Biochemist: How does a helical binder grip strands and loops that offer exposed methionine, proline and backbone groups, with charges around the edges? The target is heat shock protein HslJ from Pseudoxanthobacter soli.

Target sequence: MAGGGGLDGNWRIVDVDGKPVPKDSGLKITFKDATISGFAGCNTFKGPYMFHGTGAQTVAVGPLRTTRKACAAPVMALETAILRDVGTAHQINRADDGSVVFTNETGKITLRIEQVFD

Starting 91-residue minibinder: NDEDYYDEELYDAQLQLIKRVVREEMRRAVGEDPEERRLLRRFRRELRRFIRRRRGQPGRVNFATVVREANRFMRRFEDDLRRLRRRQRRQ

Here is the predicted structure of the unmutated complex.
């Protein structure tokens, strides 16, 4: 019941709720020390996570803390979606291409992220 | 900009996460058998007490220690469940 699962590092968000986002958007997720954190467009967020169950992909994400900046409505709407999709993550899986996919409890793919190297 | 390493809010979030995970793991391990469900109810009460004690002592333990204790709690549940199932197979 510990976080990690081979995901530690920095990842850029490339798809939110089936809609691609620009790779240079700055939208990102970091896994480190049983903590998921990142930038959702206007605010940063941070909270605990851990893998559990018999498979290597089932996850639970605890309460997220965010900064409280105000930005334009479209930026806040995207941020709300990202924070929801992180907070409701049920599975996190590696795809064959090395990207990582978040899935909620209903089985819907919500986020896709790609690892950031150098 | 809060740089407080001993953030009580993060500690409480970590405890809530551990409670949710252990509770779900126990639930998933138990089938429809009434004796197994009774065991689950007992351990859910023990889990609430386990978490409540740690919430009252935020400066005395760190997250890694709580995880180790939660793993011991889960192993005790699994052992009791295994013993119960062995008795049932002999009947």
């Amino acid at each position: 019941m510990a976080g990690g699962g081979g995901l530690d590092g920095n990842w850029r968000i490339v798809d939110v709720d089936g809609k691609p986002v620009p790779k240079d958007s700055g939208l990102k997720i970091t896994f480190k020390d049983a903590t998921i954190s990142g930038f959702a467009g206007c605010n940063t967020f941070k909270g605990p996570y851990m893998f559990h169950g018999t498979g290597a992909q089932t996850v639970a994400v605890g309460p997220l803390r965010t900064t409280r900046k105000a930005c334009a409505a479209p930026v806040m709407a995207l941020e709300t979606a990202i924070l929801r999709d992180v907070g409701t993550a049920h599975q996190i899986n590696r795809a064959d291409d090395g990207s990582v996919v978040f899935t909620n409890e209903t089985g819907k793919i919500t986020l896709r992220i790609e690892q950031v190297f150098d | 900009n809060d740089e407080d390493y001993y953030d009580e809010e993060l500690y409480d979030a970590q405890l809530q996460l551990i409670k949710r995970v252990v509770r779900e793991e126990m639930r998933r391990a138990v089938g429809e058998d009434p004796e197994e469900r009774r065991l689950l109810r007992r351990f859910r009460r023990e889990l609430r007490r386990f978490i409540r004690r740690r919430r009252g002592q935020p400066g005395r333990v760190n997250f890694a220690t709580v995880v180790r204790e939660a793993n011991r709690f889960m192993r005790r549940f699994e052992d009791d469940l295994r013993r119960l199932r062995r008795r049932q197979r002999r009947q």

Structural biologist: It must cover nonpolar surface without stranding polar groups. All the structures and outcomes here are computed, from predicted complexes scored at their interface, and none is measured.

Biochemist: Take A13→H + R20→S in binder helix 1. A13 rests on target P48 and P63, and R20 hydrogen-bonds to the target's V61 backbone.

Structural biologist: That candidate is far inferior to the start by the score, with no reliable placement. Histidine may crowd the prolines, or serine may fall short of the backbone.

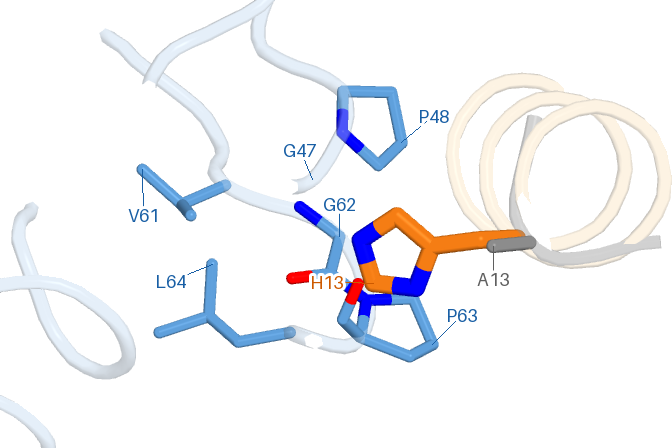
A13→H overlaid on the earlier pose near target P48 and P63, with the old side chain gray, the new one orange and target residues blue. Throughout, dashed lines are the polar contacts of just the one model drawn; the description keeps to bonds found in a majority of the models.

Biochemist: What about L17→S + E25→N? L17 covers target P48, Y49, M50 and A60 through G62, while E25 bonds to the G53 backbone.

Structural biologist: Inferior by the score, and the docking is uncertain. Serine probably leaves that broad patch uncovered, though asparagine may contribute.

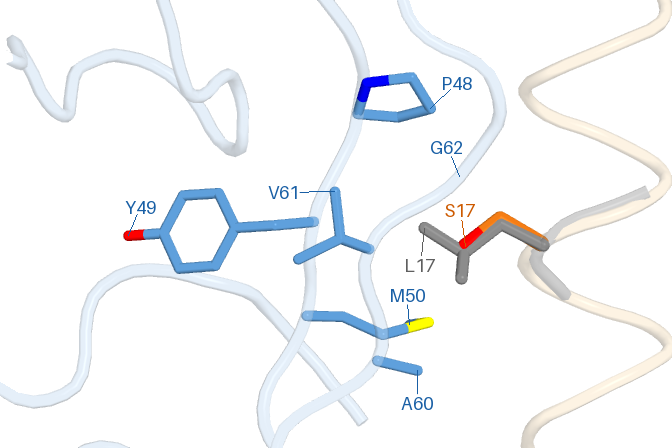
L17→S overlaid on the earlier pose near target P48, M50 and V61.

Biochemist: And D7→E + V21→E? Loop residue D7 has no steady partner, and V21 meets target M1, M50 and H52.

Structural biologist: Again inferior, without a dependable pose. Burying a carboxylate against methionines is a plausible cost.

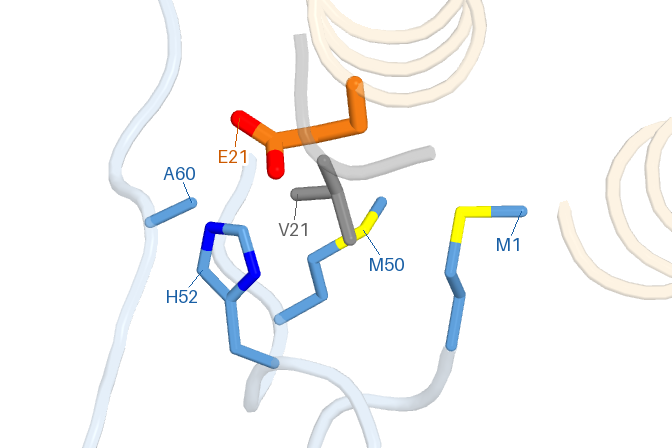
V21→E beside target M1, M50 and H52.

Biochemist: E9 forms a salt bridge with target R65, and R20 has its backbone bond. How does E9→K + R20→H fare?

Structural biologist: The score rates it inferior, and its position is unresolved. Lysine could repel R65, and histidine has less reach than arginine. The start remains the working design.

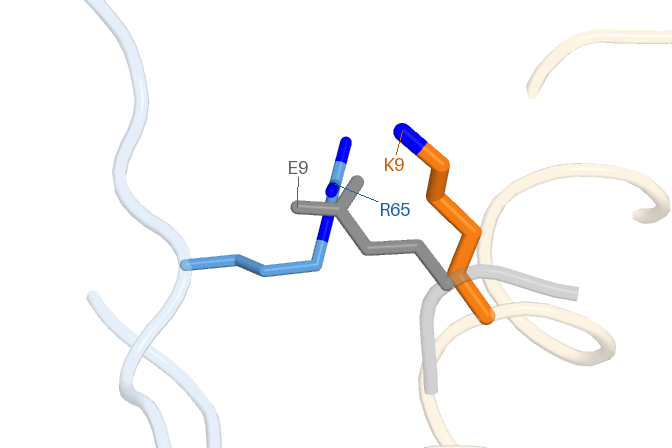
E9→K beside target R65.

Biochemist: Consider L10→Y + L17→F. L10 grazes target P48, and L17 occupies the patch between P48 and G62.

Structural biologist: This is superior by the score and becomes the working design. Y10 lies against target R65, while F17 covers the same patch, perhaps more fully. The binder shifts, losing the E9 salt bridge and A13's proline packing, while helix 3 brings A64, V67 and M74 onto target D33, A34 and M1, respectively. Either ring could be responsible.

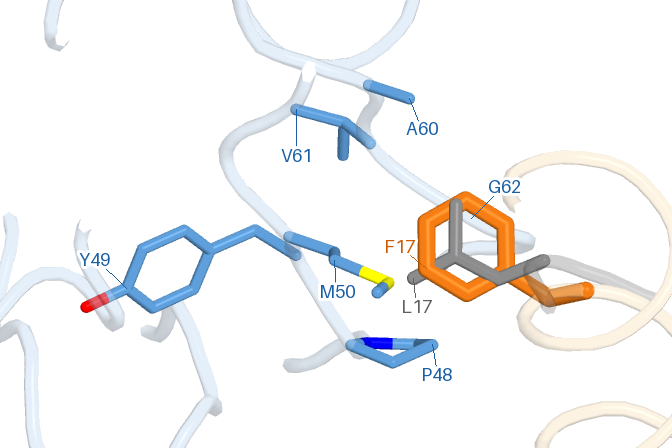
L17→F among target P48, M50, A60 and V61.

Biochemist: Now A13 only brushes target P63, and V22 only brushes target M50. What of A13→G + V22→S?

Structural biologist: It comes out far inferior, with no trustworthy pose. Such light contacts hardly explain that, but both replacements may weaken the helix or its internal packing.

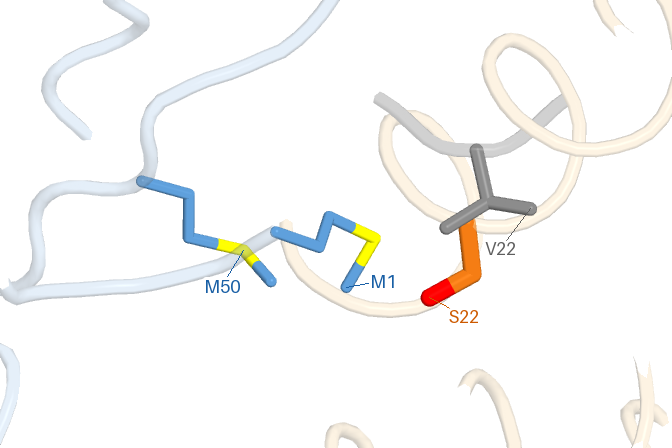
V22→S near target M1 and M50.

Biochemist: V21→I + M74→S? V21 sits on target M50 and H52, and M74 on target M1.

Structural biologist: The two designs are about level, so the working design stays. I21 adds target A60, while S74 has no steady contact. A gain may offset a loss, or both may matter little.

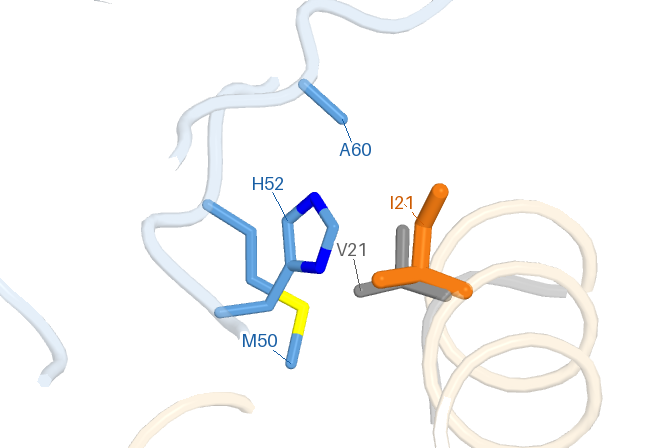
V21→I beside target M50, H52 and A60.

Biochemist: In helix 3, F63 leans on target P48 and E78 has no regular partner. What follows from F63→M + E78→Y?

Structural biologist: A far superior candidate by the score, and both mutations carry forward. Yet M63 just skims target A34, and Y78 makes no steady contact in this model, so the contacts leave the gain unexplained.

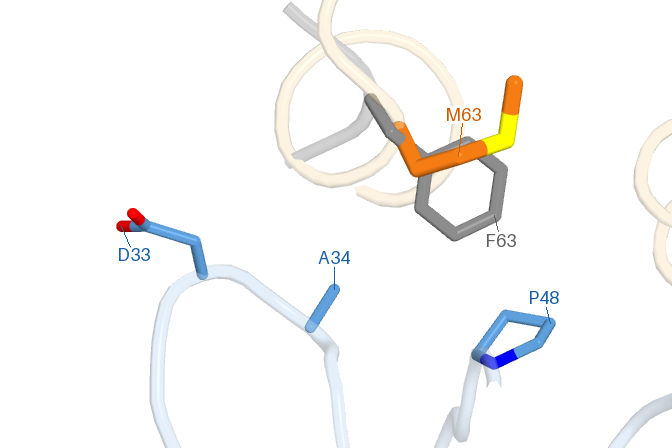
F63→M near target D33, A34 and P48.

Biochemist: Then E24→G + N71→R? E24 has no lasting contact, and N71 lightly touches target M50 and F51.

Structural biologist: By the score it is superior, making it the working design. R71 hydrogen-bonds to the backbone of target M1 and F51 and packs against G3 and M50. Binder M74 also reaches M50. Since G24 stays clear of the target, arginine is the likelier contributor, though it isn't tested alone.

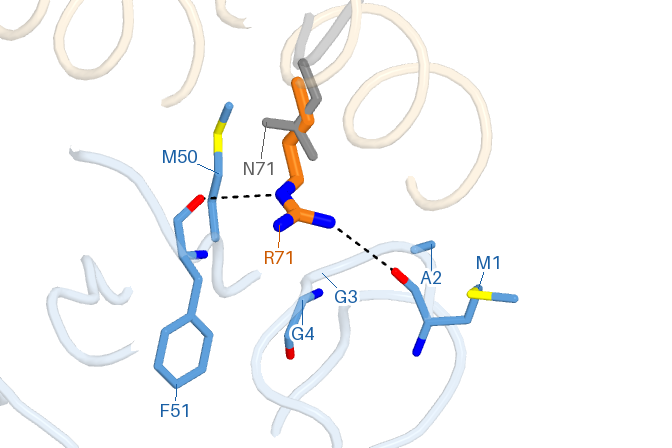
N71→R among target M1, G3, M50 and F51.

Biochemist: How about E25→D + V67→F? E25 bonds to and packs against target H52 and G53, while V67 spans target A34 and M50.

Structural biologist: Far inferior to the working design. D25 keeps the hydrogen bonds but loses packing on G53. F67 retains only M50, which binder M74 no longer meets. The ring may be too bulky here, and aspartate is also a poorer helix former.

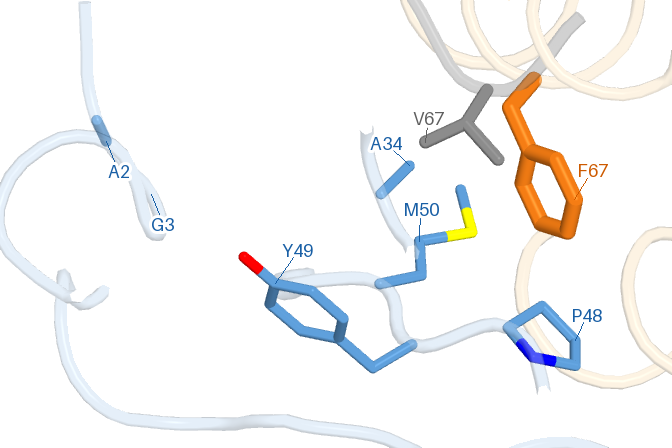
V67→F near target A34 and M50.

Biochemist: I18 just reaches target M50, and R71 holds its two backbone bonds. What happens with I18→M + R71→M?

Structural biologist: The result is inferior by the score. M18 packs against target M50, but M74 leaves it, and M71 meets only target A2. Methionine cannot supply arginine's hydrogen bonds, which probably matters.

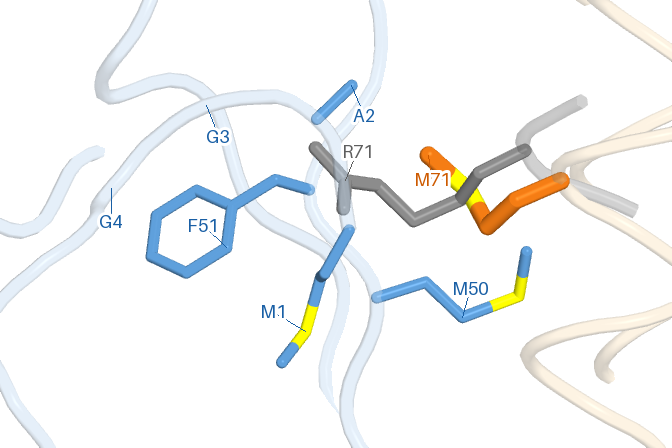
R71→M near target M1, A2, M50 and F51.

Biochemist: And I18→A + V22→F, where both original residues graze target M50?

Structural biologist: That pair ranks as inferior. Both replacements pack on M50, but binder Y10 moves from target P63 to T35, K46 and G47, and Q14 loses target P48. The size changes may reseat helix 1 less favorably.

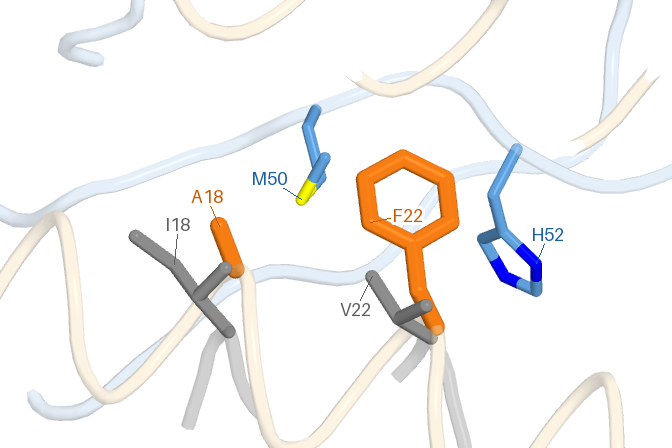
I18→A + V22→F beside target M50 and H52.

Biochemist: What about F17→I + R28→L? F17 covers target P48, M50 and A60 through P63, while R28 brushes target H52.

Structural biologist: The score puts it far inferior, and no convincing pose emerges. Branched isoleucine probably cannot match the ring's coverage, although the effect of L28 isn't separable.

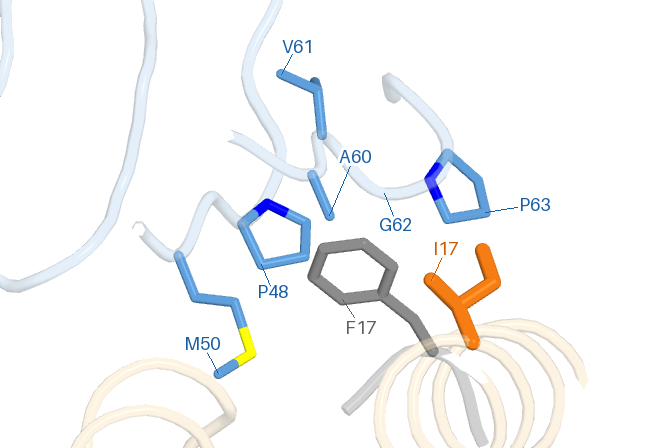
F17→I among target P48, M50, V61 and P63.

Biochemist: Take Y10→M + Y78→Q. Y10 bonds to the target's P63 backbone and lies against P63 and R65. In the working design, Y78 now rests on target T54.

Structural biologist: It is inferior by the score. M10 turns to target K46 and G47, Q78 has no steady partner, and F17 gains target Y49. Losing the hydroxyl bond or either ring's packing could account for it.

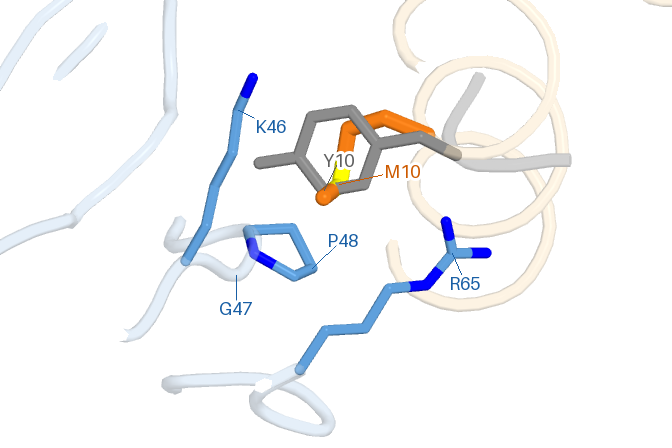
Y10→M near target K46, G47 and R65, with the old binder overlaid on the new pose.

Biochemist: Q14 packs against target P48, and R71 bridges target M1 and F51. How does Q14→L + R71→K compare?

Structural biologist: Inferior as well. L14 keeps P48, but K71 merely skims target A34 and M50, and M74 loses M50. Binder A13, R28 and M63 gain contacts without making up the difference. Positive charge alone apparently cannot replace arginine's branched set of hydrogen-bond donors.

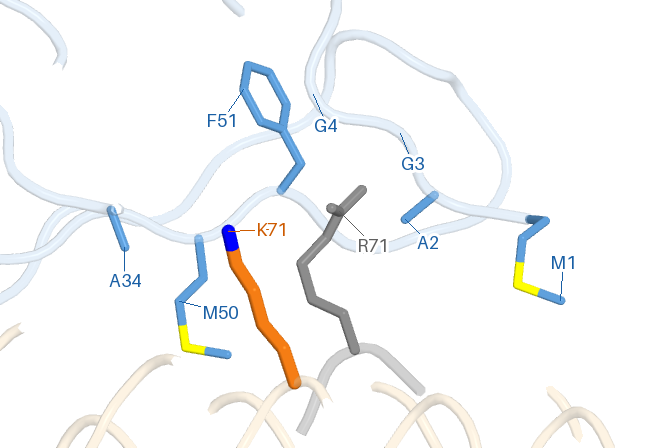
R71→K near target A34, M50 and F51.

Biochemist: V21→A + Y78→E? V21 touches target M50 and H52, and Y78 touches target T54.

Structural biologist: Here the candidate is far inferior by the score. A21 hardly reaches M50, and E78 finds no steady partner. Binder R71 loses its bond to target F51, and M74 its packing on M50, suggesting that reduced bulk loosens neighboring contacts too.

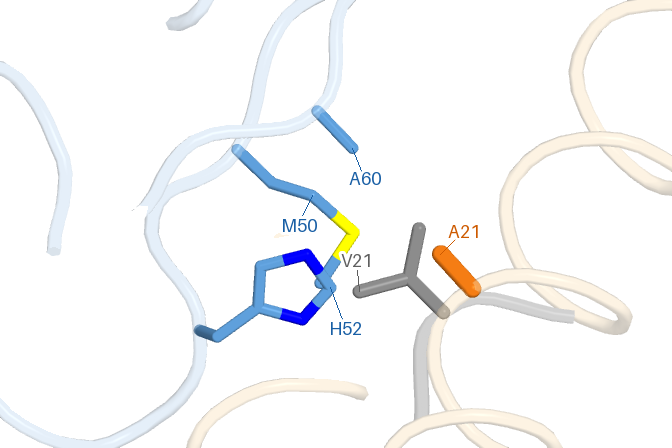
V21→A beside target M50 and H52.

Biochemist: Consider A70→E + R71→L. A70 grazes target M50, next to R71 with its backbone bonds.

Structural biologist: The score marks it inferior. E70 still grazes M50 and L71 packs against it, but the hydrogen bonds vanish, and binder F17 and M74 both lose M50. Nonpolar bulk alone seems insufficient at 71, though the added charge may also cost.

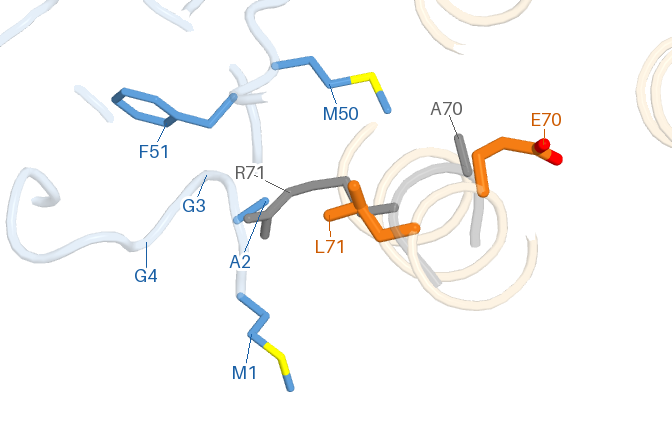
A70→E + R71→L near target M1, M50 and F51.

Biochemist: And M63→R + R71→K? M63 is now lightly touching target P48, and R71 is bonded to target M1 and F51.

Structural biologist: Far inferior by the score. R63 bonds to target T35 and packs on P48, but K71 only brushes its neighbors, and M74 again loses M50. Lysine's missing bonds probably hurt. The drop is larger than with the other lysine candidate, so the accompanying mutation likely matters too.

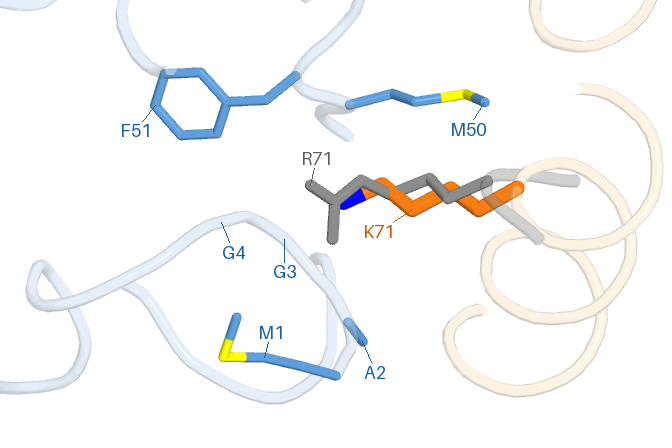
R71→K near target M1, G3, M50 and F51.

Biochemist: Which design is best overall?

Structural biologist: The one carrying L10→Y + L17→F + E24→G + F63→M + N71→R + E78→Y. It is far superior to the start by the score, with a confidently predicted interface.

Its sequence: NDEDYYDEEYYDAQLQFIKRVVRGEMRRAVGEDPEERRLLRRFRRELRRFIRRRRGQPGRVNMATVVREARRFMRRFYDDLRRLRRRQRRQ

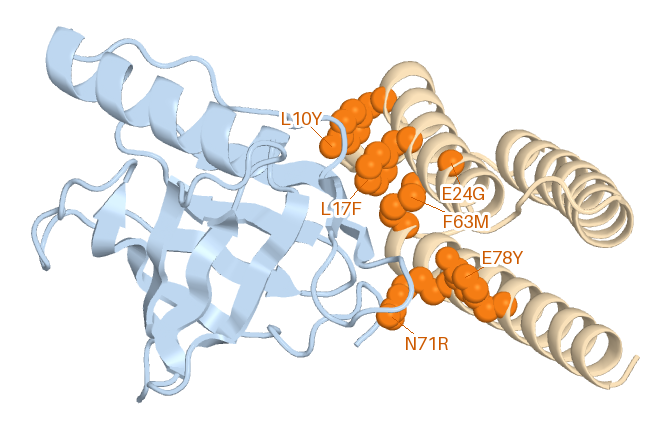
The whole final complex, with the target pale blue, the binder pale orange and side chains that differ from the start as orange spheres.

Biochemist: So what does this target want from a binder?

Structural biologist: The predictions favor nonpolar cover around target P48 and M50, with an aromatic at binder position 17, valine or isoleucine at 21, a compact side chain at 67 and methionine at 74. Around that, they favor groups that reach target backbone: tyrosine at 10 for P63, glutamate at 25 for G53 and the H52 side chain, and arginine at 71 for M1 and F51. At the rim, binder D4 and D7 pair with target K46 and R65, and Y78 rests on target T54.

The mutations come in pairs, so individual credit remains an inference. Still, the predictions argue against serine or isoleucine at 17, charge or alanine at 21, a large ring at 67, and trading R71 for lysine, leucine or methionine.